Mutating a nanobody against a Cellulomonas anti-sigma factor antagonist

The starting design is a 123-residue nanobody modelled against a mostly helical surface of an anti-sigma factor antagonist from Cellulomonas. All structures and binding outcomes here are computed, not measured.

Target sequence: MPDVGGVGHTHPMDGRRGSQGRLDVHAEGPVLRVVLVGAVDLVVRERDAPALWRALEAPAVRDVEVDASGVTFLDSMGLSVLVRLARDAAERGVALRMAAVSPRVADLLEQTGVGDWMATLADAR

Starting nanobody: DVQLVESGGGLVQPGGSLRLSCAASGFTFSKYSMGWFRQAPGKEREFIGAIGDSDEPGFYAVSEWGRFTISRDNSKNTLYLQMNSLRPEDTAVYYCAANLLTISVKPERYDYWGQGTLVTVSS

Structure prediction before any mutation:
Amino acid sequence: MPDVGGVGHTHPMDGRRGSQGRLDVHAEGPVLRVVLVGAVDLVVRERDAPALWRALEAPAVRDVEVDASGVTFLDSMGLSVLVRLARDAAERGVALRMAAVSPRVADLLEQTGVGDWMATLADAR
Amino acid sequence: DVQLVESGGGLVQPGGSLRLSCAASGFTFSKYSMGWFRQAPGKEREFIGAIGDSDEPGFYAVSEWGRFTISRDNSKNTLYLQMNSLRPEDTAVYYCAANLLTISVKPERYDYWGQGTLVTVSS
């Protein structure tokens, strides 16, 4: 499946010189698989996240699975992508699961309390 | 000198609505994530919702889902909380807070706090 980030053949990153981060979206039947890699920041939010928002609108989507095991850096801009994804999925009755997270993502989710908040959304659905 | 000043609190009937404002000064408002918290008598401070540095949709504690809307106007350095379908258990002092780097549901992560505005929901 082609995506905006590509693997091993990517062209130069945009205005955040040297950024290797990306967000890939793969529709697999009723499951939307979201893969986050590298430095997930404002560049990734602006460039890659729009495709995610469009994909989540599809009526066939029942589940979102997030693999953030490859994330090496996550700032407030990148975290906002996860927060919006969790909020929008909950509003649409779509189940969301953080299938895998890197230590950096796990630490930030714990430090901010966003991880517990996301779990609360899943319970209330 | 950093200030956050809440306004818009008061007495409202059950089922009513209120819009709270939080006027910010003394820092670059557009670089801060903002949160709303409340504290009822005898209870711990409770997270209501937060919004990132842009006017993207806010996110909320589950208990408030669908009733409250957070927005911000960076040109006016103002954060808003629209509260609808108010219930007596919403009675509390409402606080706005600002956090430079990261959206958070944890009050200890917020750098700056307002003095609060009282909301009373009663017949």
């Amino acid at each position: 499946m082609p995506d905006v980030g590509g693997v091993g053949h990517t062209h130069p990153m945009d205005g955040r010189r040297g950024s290797q981060g990306r967000l890939d979206v793969h529709a697999e039947g009723p499951v939307l698989r979201v893969v986050l890699v590298g430095a997930v920041d404002l560049v990734v939010r602006e460039r890659d996240a729009p495709a995610l928002w469009r994909a989540l609108e599809a009526p066939a989507v029942r589940d979102v699975e997030v693999d953030a095991s490859g994330v090496t850096f996550l700032d407030s801009m990148g975290l906002s992508v996860l927060v919006r994804l969790a909020r929008d999925a909950a509003e649409r009755g779509v189940a969301l699961r953080m299938a895998a997270v890197s230590p950096r993502v796990a630490d930030l989710l714990e430090q901010t309390g966003v991880g517990d908040w996301m779990a609360t959304l899943a319970d209330a659905r | 000198d950093v200030q956050l000043v809440e306004s818009g609190g008061g007495l409202v009937q059950p089922g009513g609505s209120l819009r709270l404002s939080c006027a910010a000064s003394g820092f670059t408002f557009s670089k801060y994530s903002m949160g709303w918290f409340r504290q009822a008598p005898g209870k711990e401070r409770e997270f209501i919702g937060a919004i990132g540095d842009s006017d993207e949709p806010g996110f909320y504690a589950v208990s408030e889902w669908g009733r409250f809307t957070i927005s911000r106007d960076n040109s006016k350095n103002t954060l808003y909380l629209q509260m609808n379908s108010l219930r007596p258990e919403d009675t509390a002092v409402y606080y706005c807070a600002a956090n430079l780097l990261t959206i958070s549901v944890k009050p200890e992560r917020y750098d700056y706090w307002g003095q609060g505005t009282l909301v009373t929901v009663s017949s």

Residues are numbered sequentially along each chain, not by an antibody scheme. In the binder's CDR2, Phe59 rests on target Val83 and Trp117. The adjoining framework also takes part: Tyr60 makes a backbone hydrogen bond to target Trp117, while Val62 and Trp65 lie around target Leu121. CDR3 runs along the target from Glu110 to Gly113. This design is the first running best.

1. The first candidate combines F59V and R109S. Binder Phe59 lies against target Val83 and Trp117, and Arg109 in CDR3 against target Gln111. Relative to the running best, the pair makes the predicted interaction weaker. No reliable pose emerges. Both side chains shrink and may cover less of the target, but their effects cannot be separated.

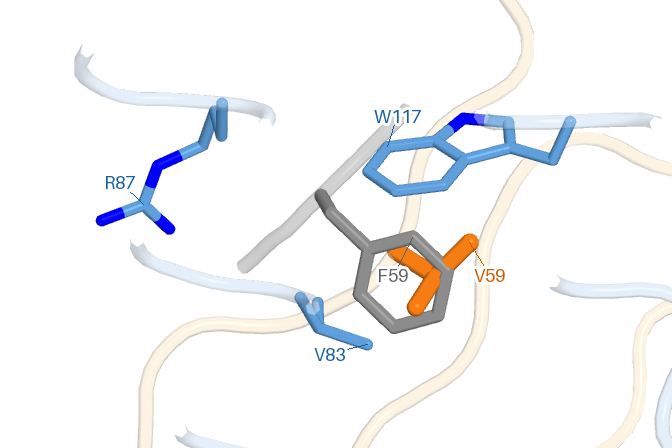
F59V with target Val83, Arg87 and Trp117, showing the old side chain in gray, the new one in orange and target residues in blue. The close-ups each come from a single predicted structure, whose polar contacts are dashed; the discussion ignores those that don't recur across predictions.

2. F59Q changes the same phenylalanine, and S104Y replaces a CDR3 serine that hydrogen-bonds to the backbone of target Thr112. If these mutations are made, binding is predicted to be far poorer. The placement is uncertain. A polar amide may suit the hydrophobic patch badly, and tyrosine may be too large for the serine's space.

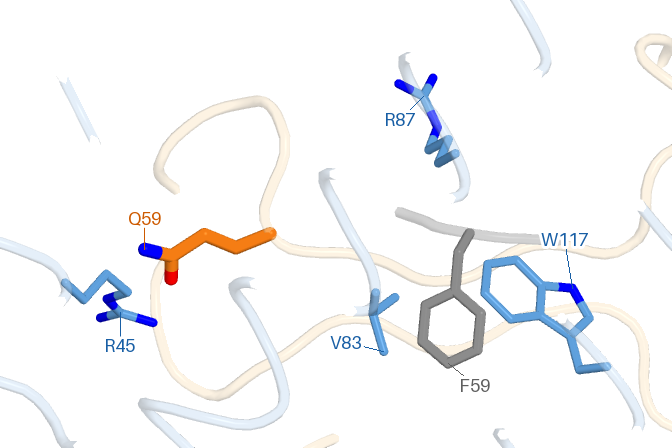
F59Q, laid onto the earlier design's pose, with target Arg45, Val83, Arg87 and Trp117.

3. S104G and V105P alter neighbours in CDR3. Both original residues hydrogen-bond to target Thr112, and Val105 also touches target Gly113 and Trp117. It would seem that the pair leaves predicted affinity lower. There is no dependable structure to inspect, but glycine lacks serine's hydroxyl and proline lacks a backbone NH, so both bonds could be at risk.

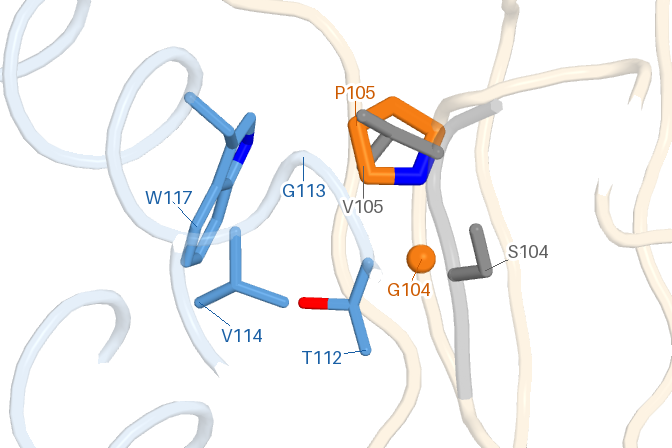
S104G and V105P with target Thr112, Gly113, Val114 and Trp117.

4. I103W replaces the CDR3 isoleucine resting on target Val83, while S104L replaces the serine bonded to target Thr112. On a quick computational pass, the pair seems to hurt binding. The new contacts are unresolved. Leucine cannot make a side-chain hydrogen bond, and two larger residues side by side may crowd the loop.

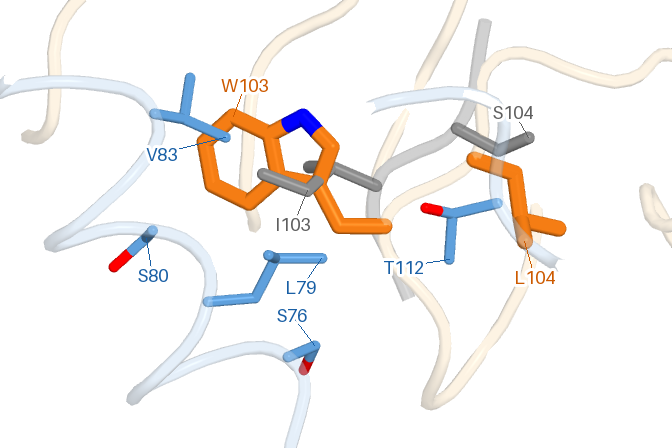
I103W and S104L with target Ser76, Leu79, Ser80, Val83 and Thr112.

5. V105P now comes alone, at the valine whose backbone pairs with that of target Thr112. Per the model, binding moves downward from the running best. Although the pose is uncertain, this mutation is enough to cause a loss, plausibly because proline's ring restricts the backbone and disturbs that pairing.

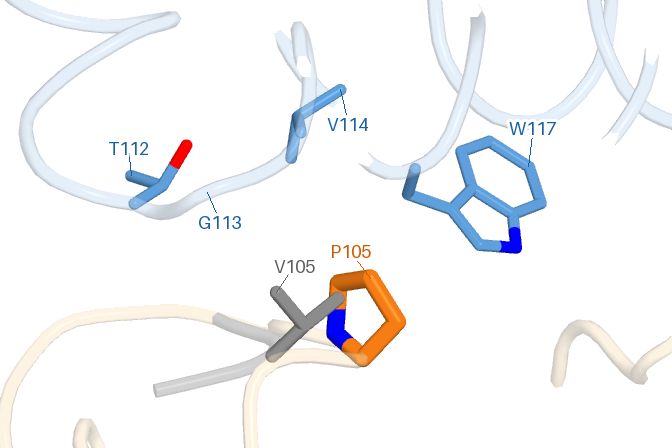
V105P with target Thr112, Gly113, Val114 and Trp117.

6. This candidate carries L101Q and R109Y in CDR3. Binder Leu101 makes a backbone hydrogen bond to target Ser76, and Arg109 leans on target Gln111. The predicted interaction is neither clearly stronger nor weaker, so the running best stays. Gln101 keeps the backbone bond, which needs no particular side chain. Tyr109 stays against target Gln111 and adds a hydrogen bond to its backbone, with no evident net benefit.

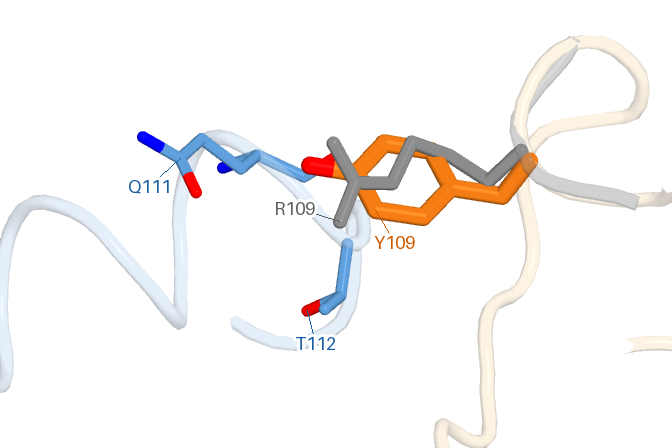
R109Y with target Gln111 and Thr112.

7. V105N changes the valine beside target Gly113 and Trp117, and R109L the arginine on target Gln111. With both made, the model expects poorer binding. It offers no trustworthy pose. Polar asparagine may be a poor partner for the tryptophan ring, although the leucine could also contribute.

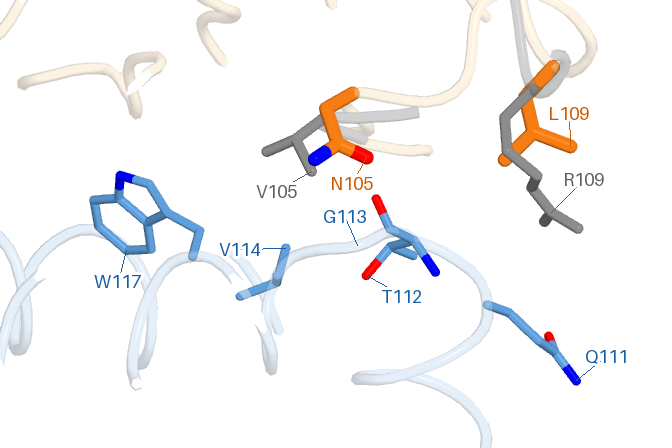
V105N and R109L with target Gln111, Thr112, Gly113 and Trp117.

8. D53Y replaces a CDR2 aspartate that only grazes target Met77, and V105Q the valine next to target Trp117. Together they appear to leave computed affinity far lower. The binding geometry is unsettled. Glutamine is longer and more polar than valine and may fit badly, but the tyrosine's share is unknown.

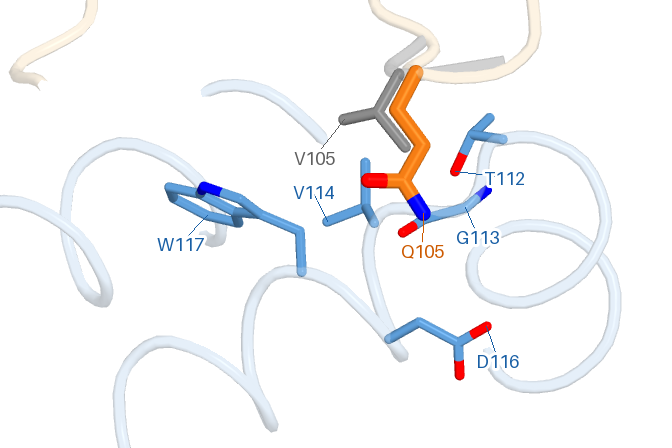
V105Q, laid onto the earlier design's pose, with target Thr112, Gly113, Asp116 and Trp117.

9. I103M is paired with K106G. Binder Ile103 touches target Val83, while Lys106 forms a salt bridge with target Glu110, hydrogen-bonds to its backbone and lies along the next three residues. A quick look at the prediction suggests the pair hurts binding. No clear pose results. Glycine would forfeit the lysine's side-chain contacts and could loosen CDR3, while methionine's effect remains untested alone.

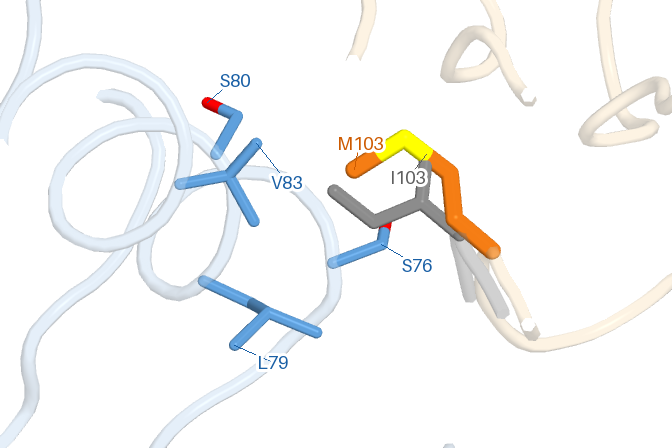
I103M with target Ser76, Leu79, Ser80 and Val83.

10. E56D and G58R both fall in CDR2. Binder Glu56 brushes target Arg45 and Ser80, and Gly58 makes a backbone hydrogen bond to target Arg87. Modelled binding moves neither appreciably up nor down, and neither mutation is kept. Asp56 still skims target Arg45, and Arg58 preserves the backbone bond. Binder Pro57 gains contact with target Ser80 and Val83 as Val105 loses it with target Trp117, changes that may offset each other.

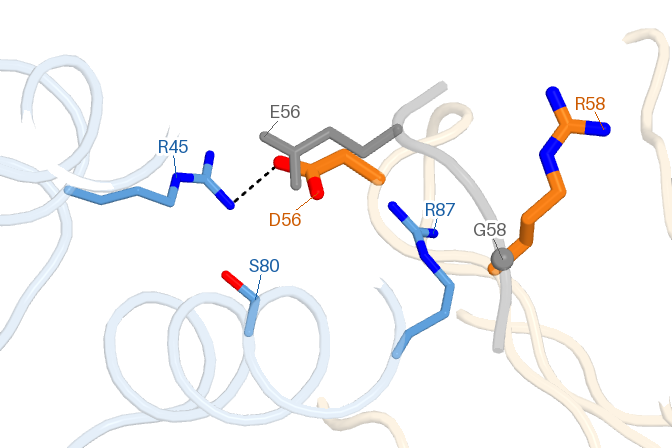
E56D and G58R with target Arg45, Ser80 and Arg87.

11. D53S alone changes the aspartate at the fringe of target Met77. Relative to the running best, it makes the predicted interaction weaker. The pose is uncertain, and so faint an original contact does not explain the loss. The aspartate might help to shape CDR2.

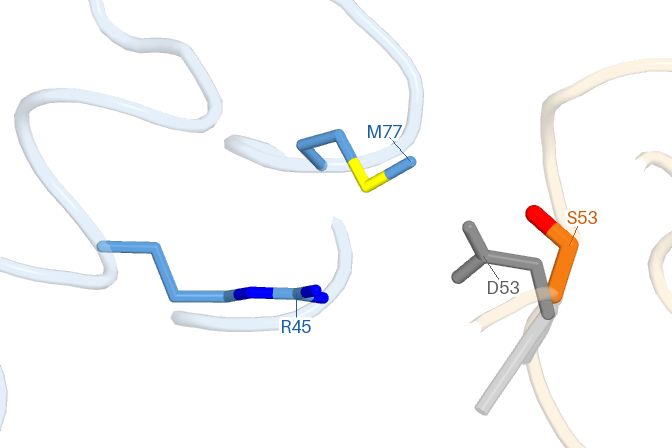
D53S, laid onto the earlier design's pose, with target Arg45 and Met77.

12. P57L and G58T change two CDR2 residues near target Arg87, which Pro57 scarcely reaches and Gly58 holds by a backbone hydrogen bond. If both are made, binding is predicted to be far better, and this candidate becomes the running best. Leu57 settles against target Ser80, Val83 and Arg84, Thr58 keeps the backbone bond, and binder Asp55 gains a salt bridge to target Arg45. Leucine's coverage of the helix is a plausible cause, though replacing a proline and a glycine together may also reshape the loop, and neither mutation is isolated.

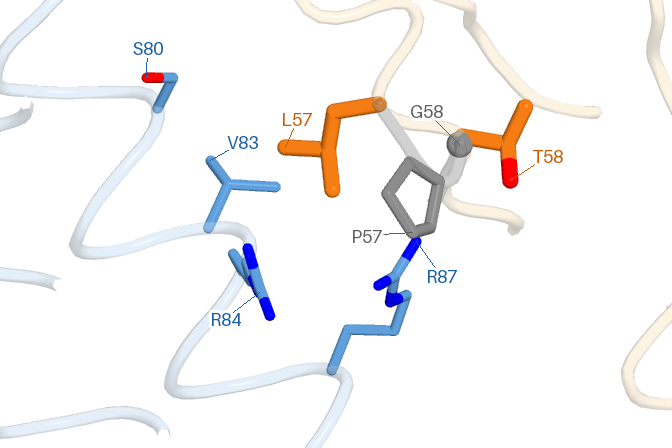
P57L and G58T with target Ser80, Val83, Arg84 and Arg87.

13. On that background come T102F and R109N in CDR3, where Thr102 touches target Ser76 and Arg109 touches target Gln111. It would seem that they leave predicted affinity higher, and both are carried forward. Phe102 reaches target Asp75, Ser76, Leu79, Leu108 and Thr112. Asn109 hydrogen-bonds to the backbone of target Gln111, while binder Lys106 loses its salt bridge. The aromatic ring may bury enough nonpolar surface to outweigh that loss.

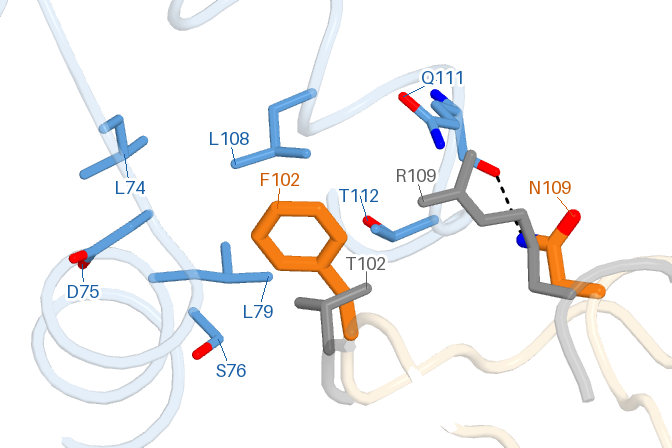
T102F and R109N with target Asp75, Ser76, Leu79, Leu108, Gln111 and Thr112.

14. N109R restores arginine in place of the asparagine bonded to target Gln111. On a quick computational pass, it seems to help binding, giving a new running best. Arg109 again lies against Gln111, although binder Phe102 loses contact with target Leu79 and Thr112. A long side chain's packing may be worth more here than an exposed hydrogen bond. This design differs from candidate 12 only by T102F, so the phenylalanine earns credit for the predicted gain between them.

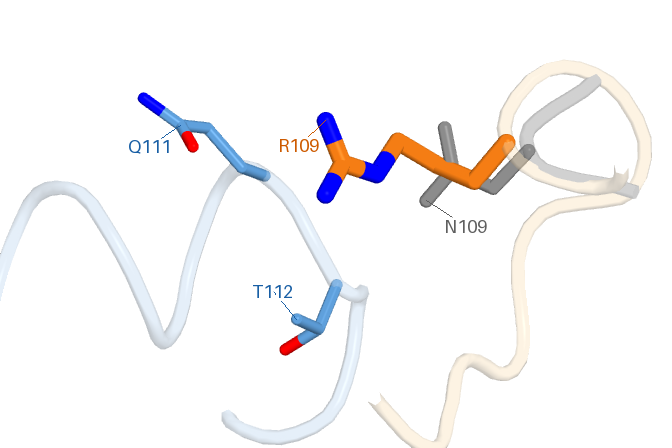
N109R with target Gln111 and Thr112.

15. L101I and K106R come next. Binder Leu101 now only grazes target Ser76, while Lys106 bonds to the backbone of target Glu110 and touches Thr112 and Gly113. Per the model, binding moves downward. Ile101 remains peripheral. Arg106 keeps the lysine's contacts and adds salt bridges to target Glu110 and Asp116, and binder Phe102 regains target Leu79. These contacts do not explain the loss, a reminder that added salt bridges need not mean a better design.

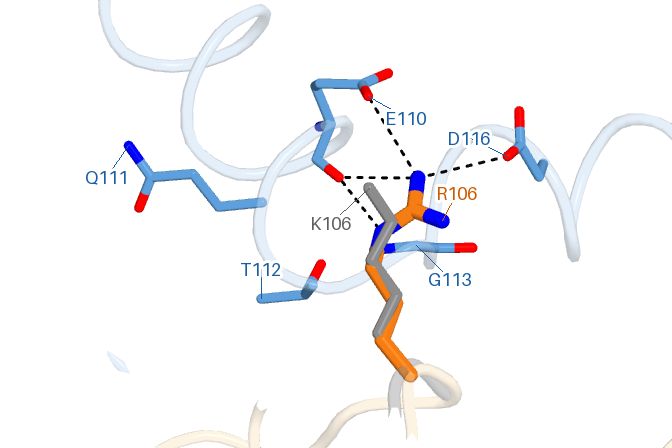
K106R with target Glu110, Thr112, Gly113 and Asp116.

16. L101I, at the edge of target Ser76, is now joined by V105I, at the valine against target Gly113 and Trp117. Relative to the running best, they make the predicted interaction far weaker. Both positions keep their contacts, but binder Asp55 loses its salt bridge to target Arg45 and its hydrogen bond to target Ser80. A change in CDR3 may shift the nanobody enough to disturb CDR2.

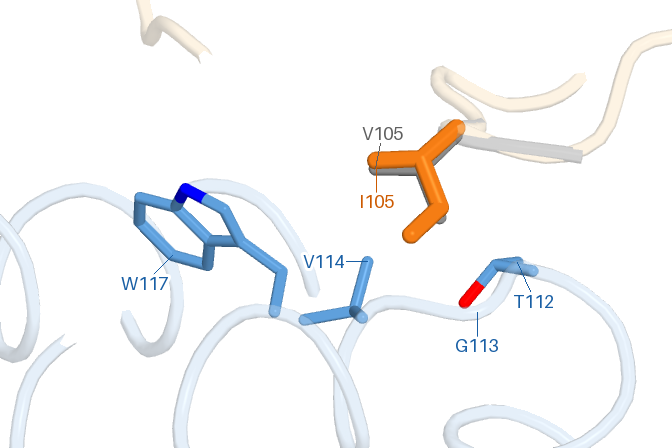
V105I with target Thr112, Gly113, Val114 and Trp117.

17. I103G removes the side chain on target Val83, and V105I again enlarges the valine by target Trp117. If both are made, binding is expected to be far poorer. Gly103 leaves Val83 and only brushes target Thr112 and Val114. Ile105 keeps the valine's contacts, but binder Asp55 again parts from target Arg45 and Ser80. The shared mutation is a suspect, though lost packing at position 103 could also matter.

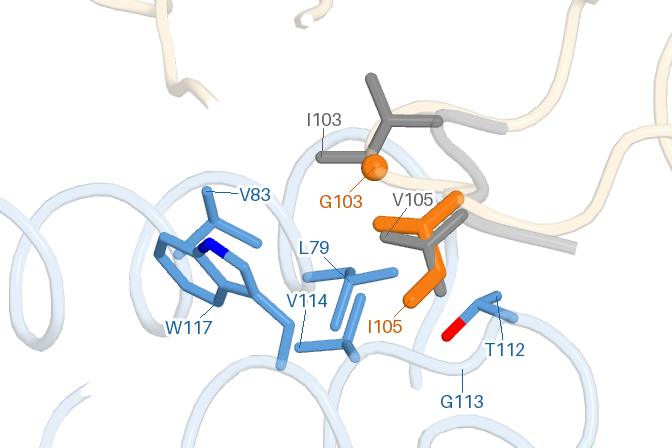
I103G and V105I with target Leu79, Val83, Thr112, Gly113, Val114 and Trp117.

18. V105I is made alone, adding one carbon to the residue that pairs with target Thr112 and touches Gly113 and Trp117. It would seem to leave computed affinity far lower. Ile105 retains all those contacts, so they do not reveal why; the site may simply be too tight. This mutation could by itself account for much of the predicted loss in the previous two candidates.

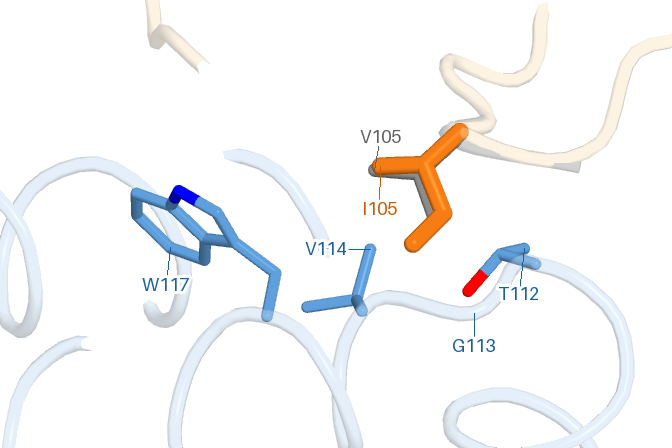
V105I with target Thr112, Gly113, Val114 and Trp117.

The best design overall is candidate 14, which carries P57L, G58T and T102F, with Arg109 restored. Its interface is modelled with confidence, and it is predicted to bind far better than the start.

Final nanobody: DVQLVESGGGLVQPGGSLRLSCAASGFTFSKYSMGWFRQAPGKEREFIGAIGDSDELTFYAVSEWGRFTISRDNSKNTLYLQMNSLRPEDTAVYYCAANLLFISVKPERYDYWGQGTLVTVSS

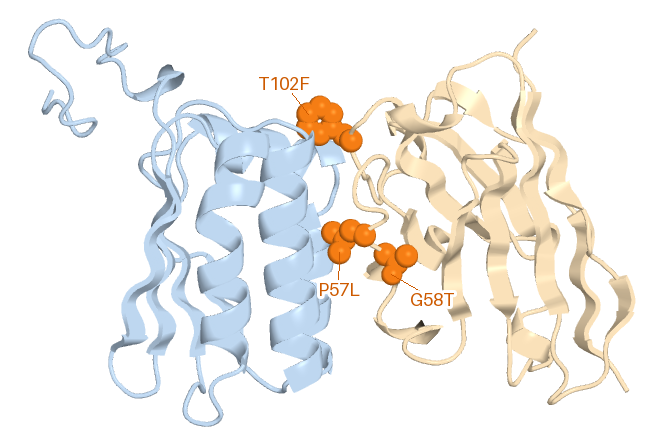
The whole final complex, with the target in pale blue, the binder in pale orange and the side chains changed by P57L, G58T and T102F as orange spheres.

Against this target, the predictions favor hydrophobic coverage from both loops. In CDR2 that means Leu57, introduced with Thr58, on target Ser80, Val83 and Arg84, and aromatic Phe59 on target Val83 and Trp117, with acidic Asp55 facing target Arg45. In CDR3 it means Phe102 reaching target Leu108 and Ile103 on target Val83. The best design also keeps small, polar Ser104 and long Lys106 and Arg109 along target Glu110 to Gly113. Framework Tyr60, Val62 and Trp65 complete the interface but are never varied.

The predictions favor keeping valine at binder position 105, where proline and even isoleucine do harm alone, and aspartate at 53 despite its slight contact. With less certainty, because the mutations come in pairs, they argue against a smaller or polar residue at 59, replacing Ile103 or Ser104, and removing the side chain at 106.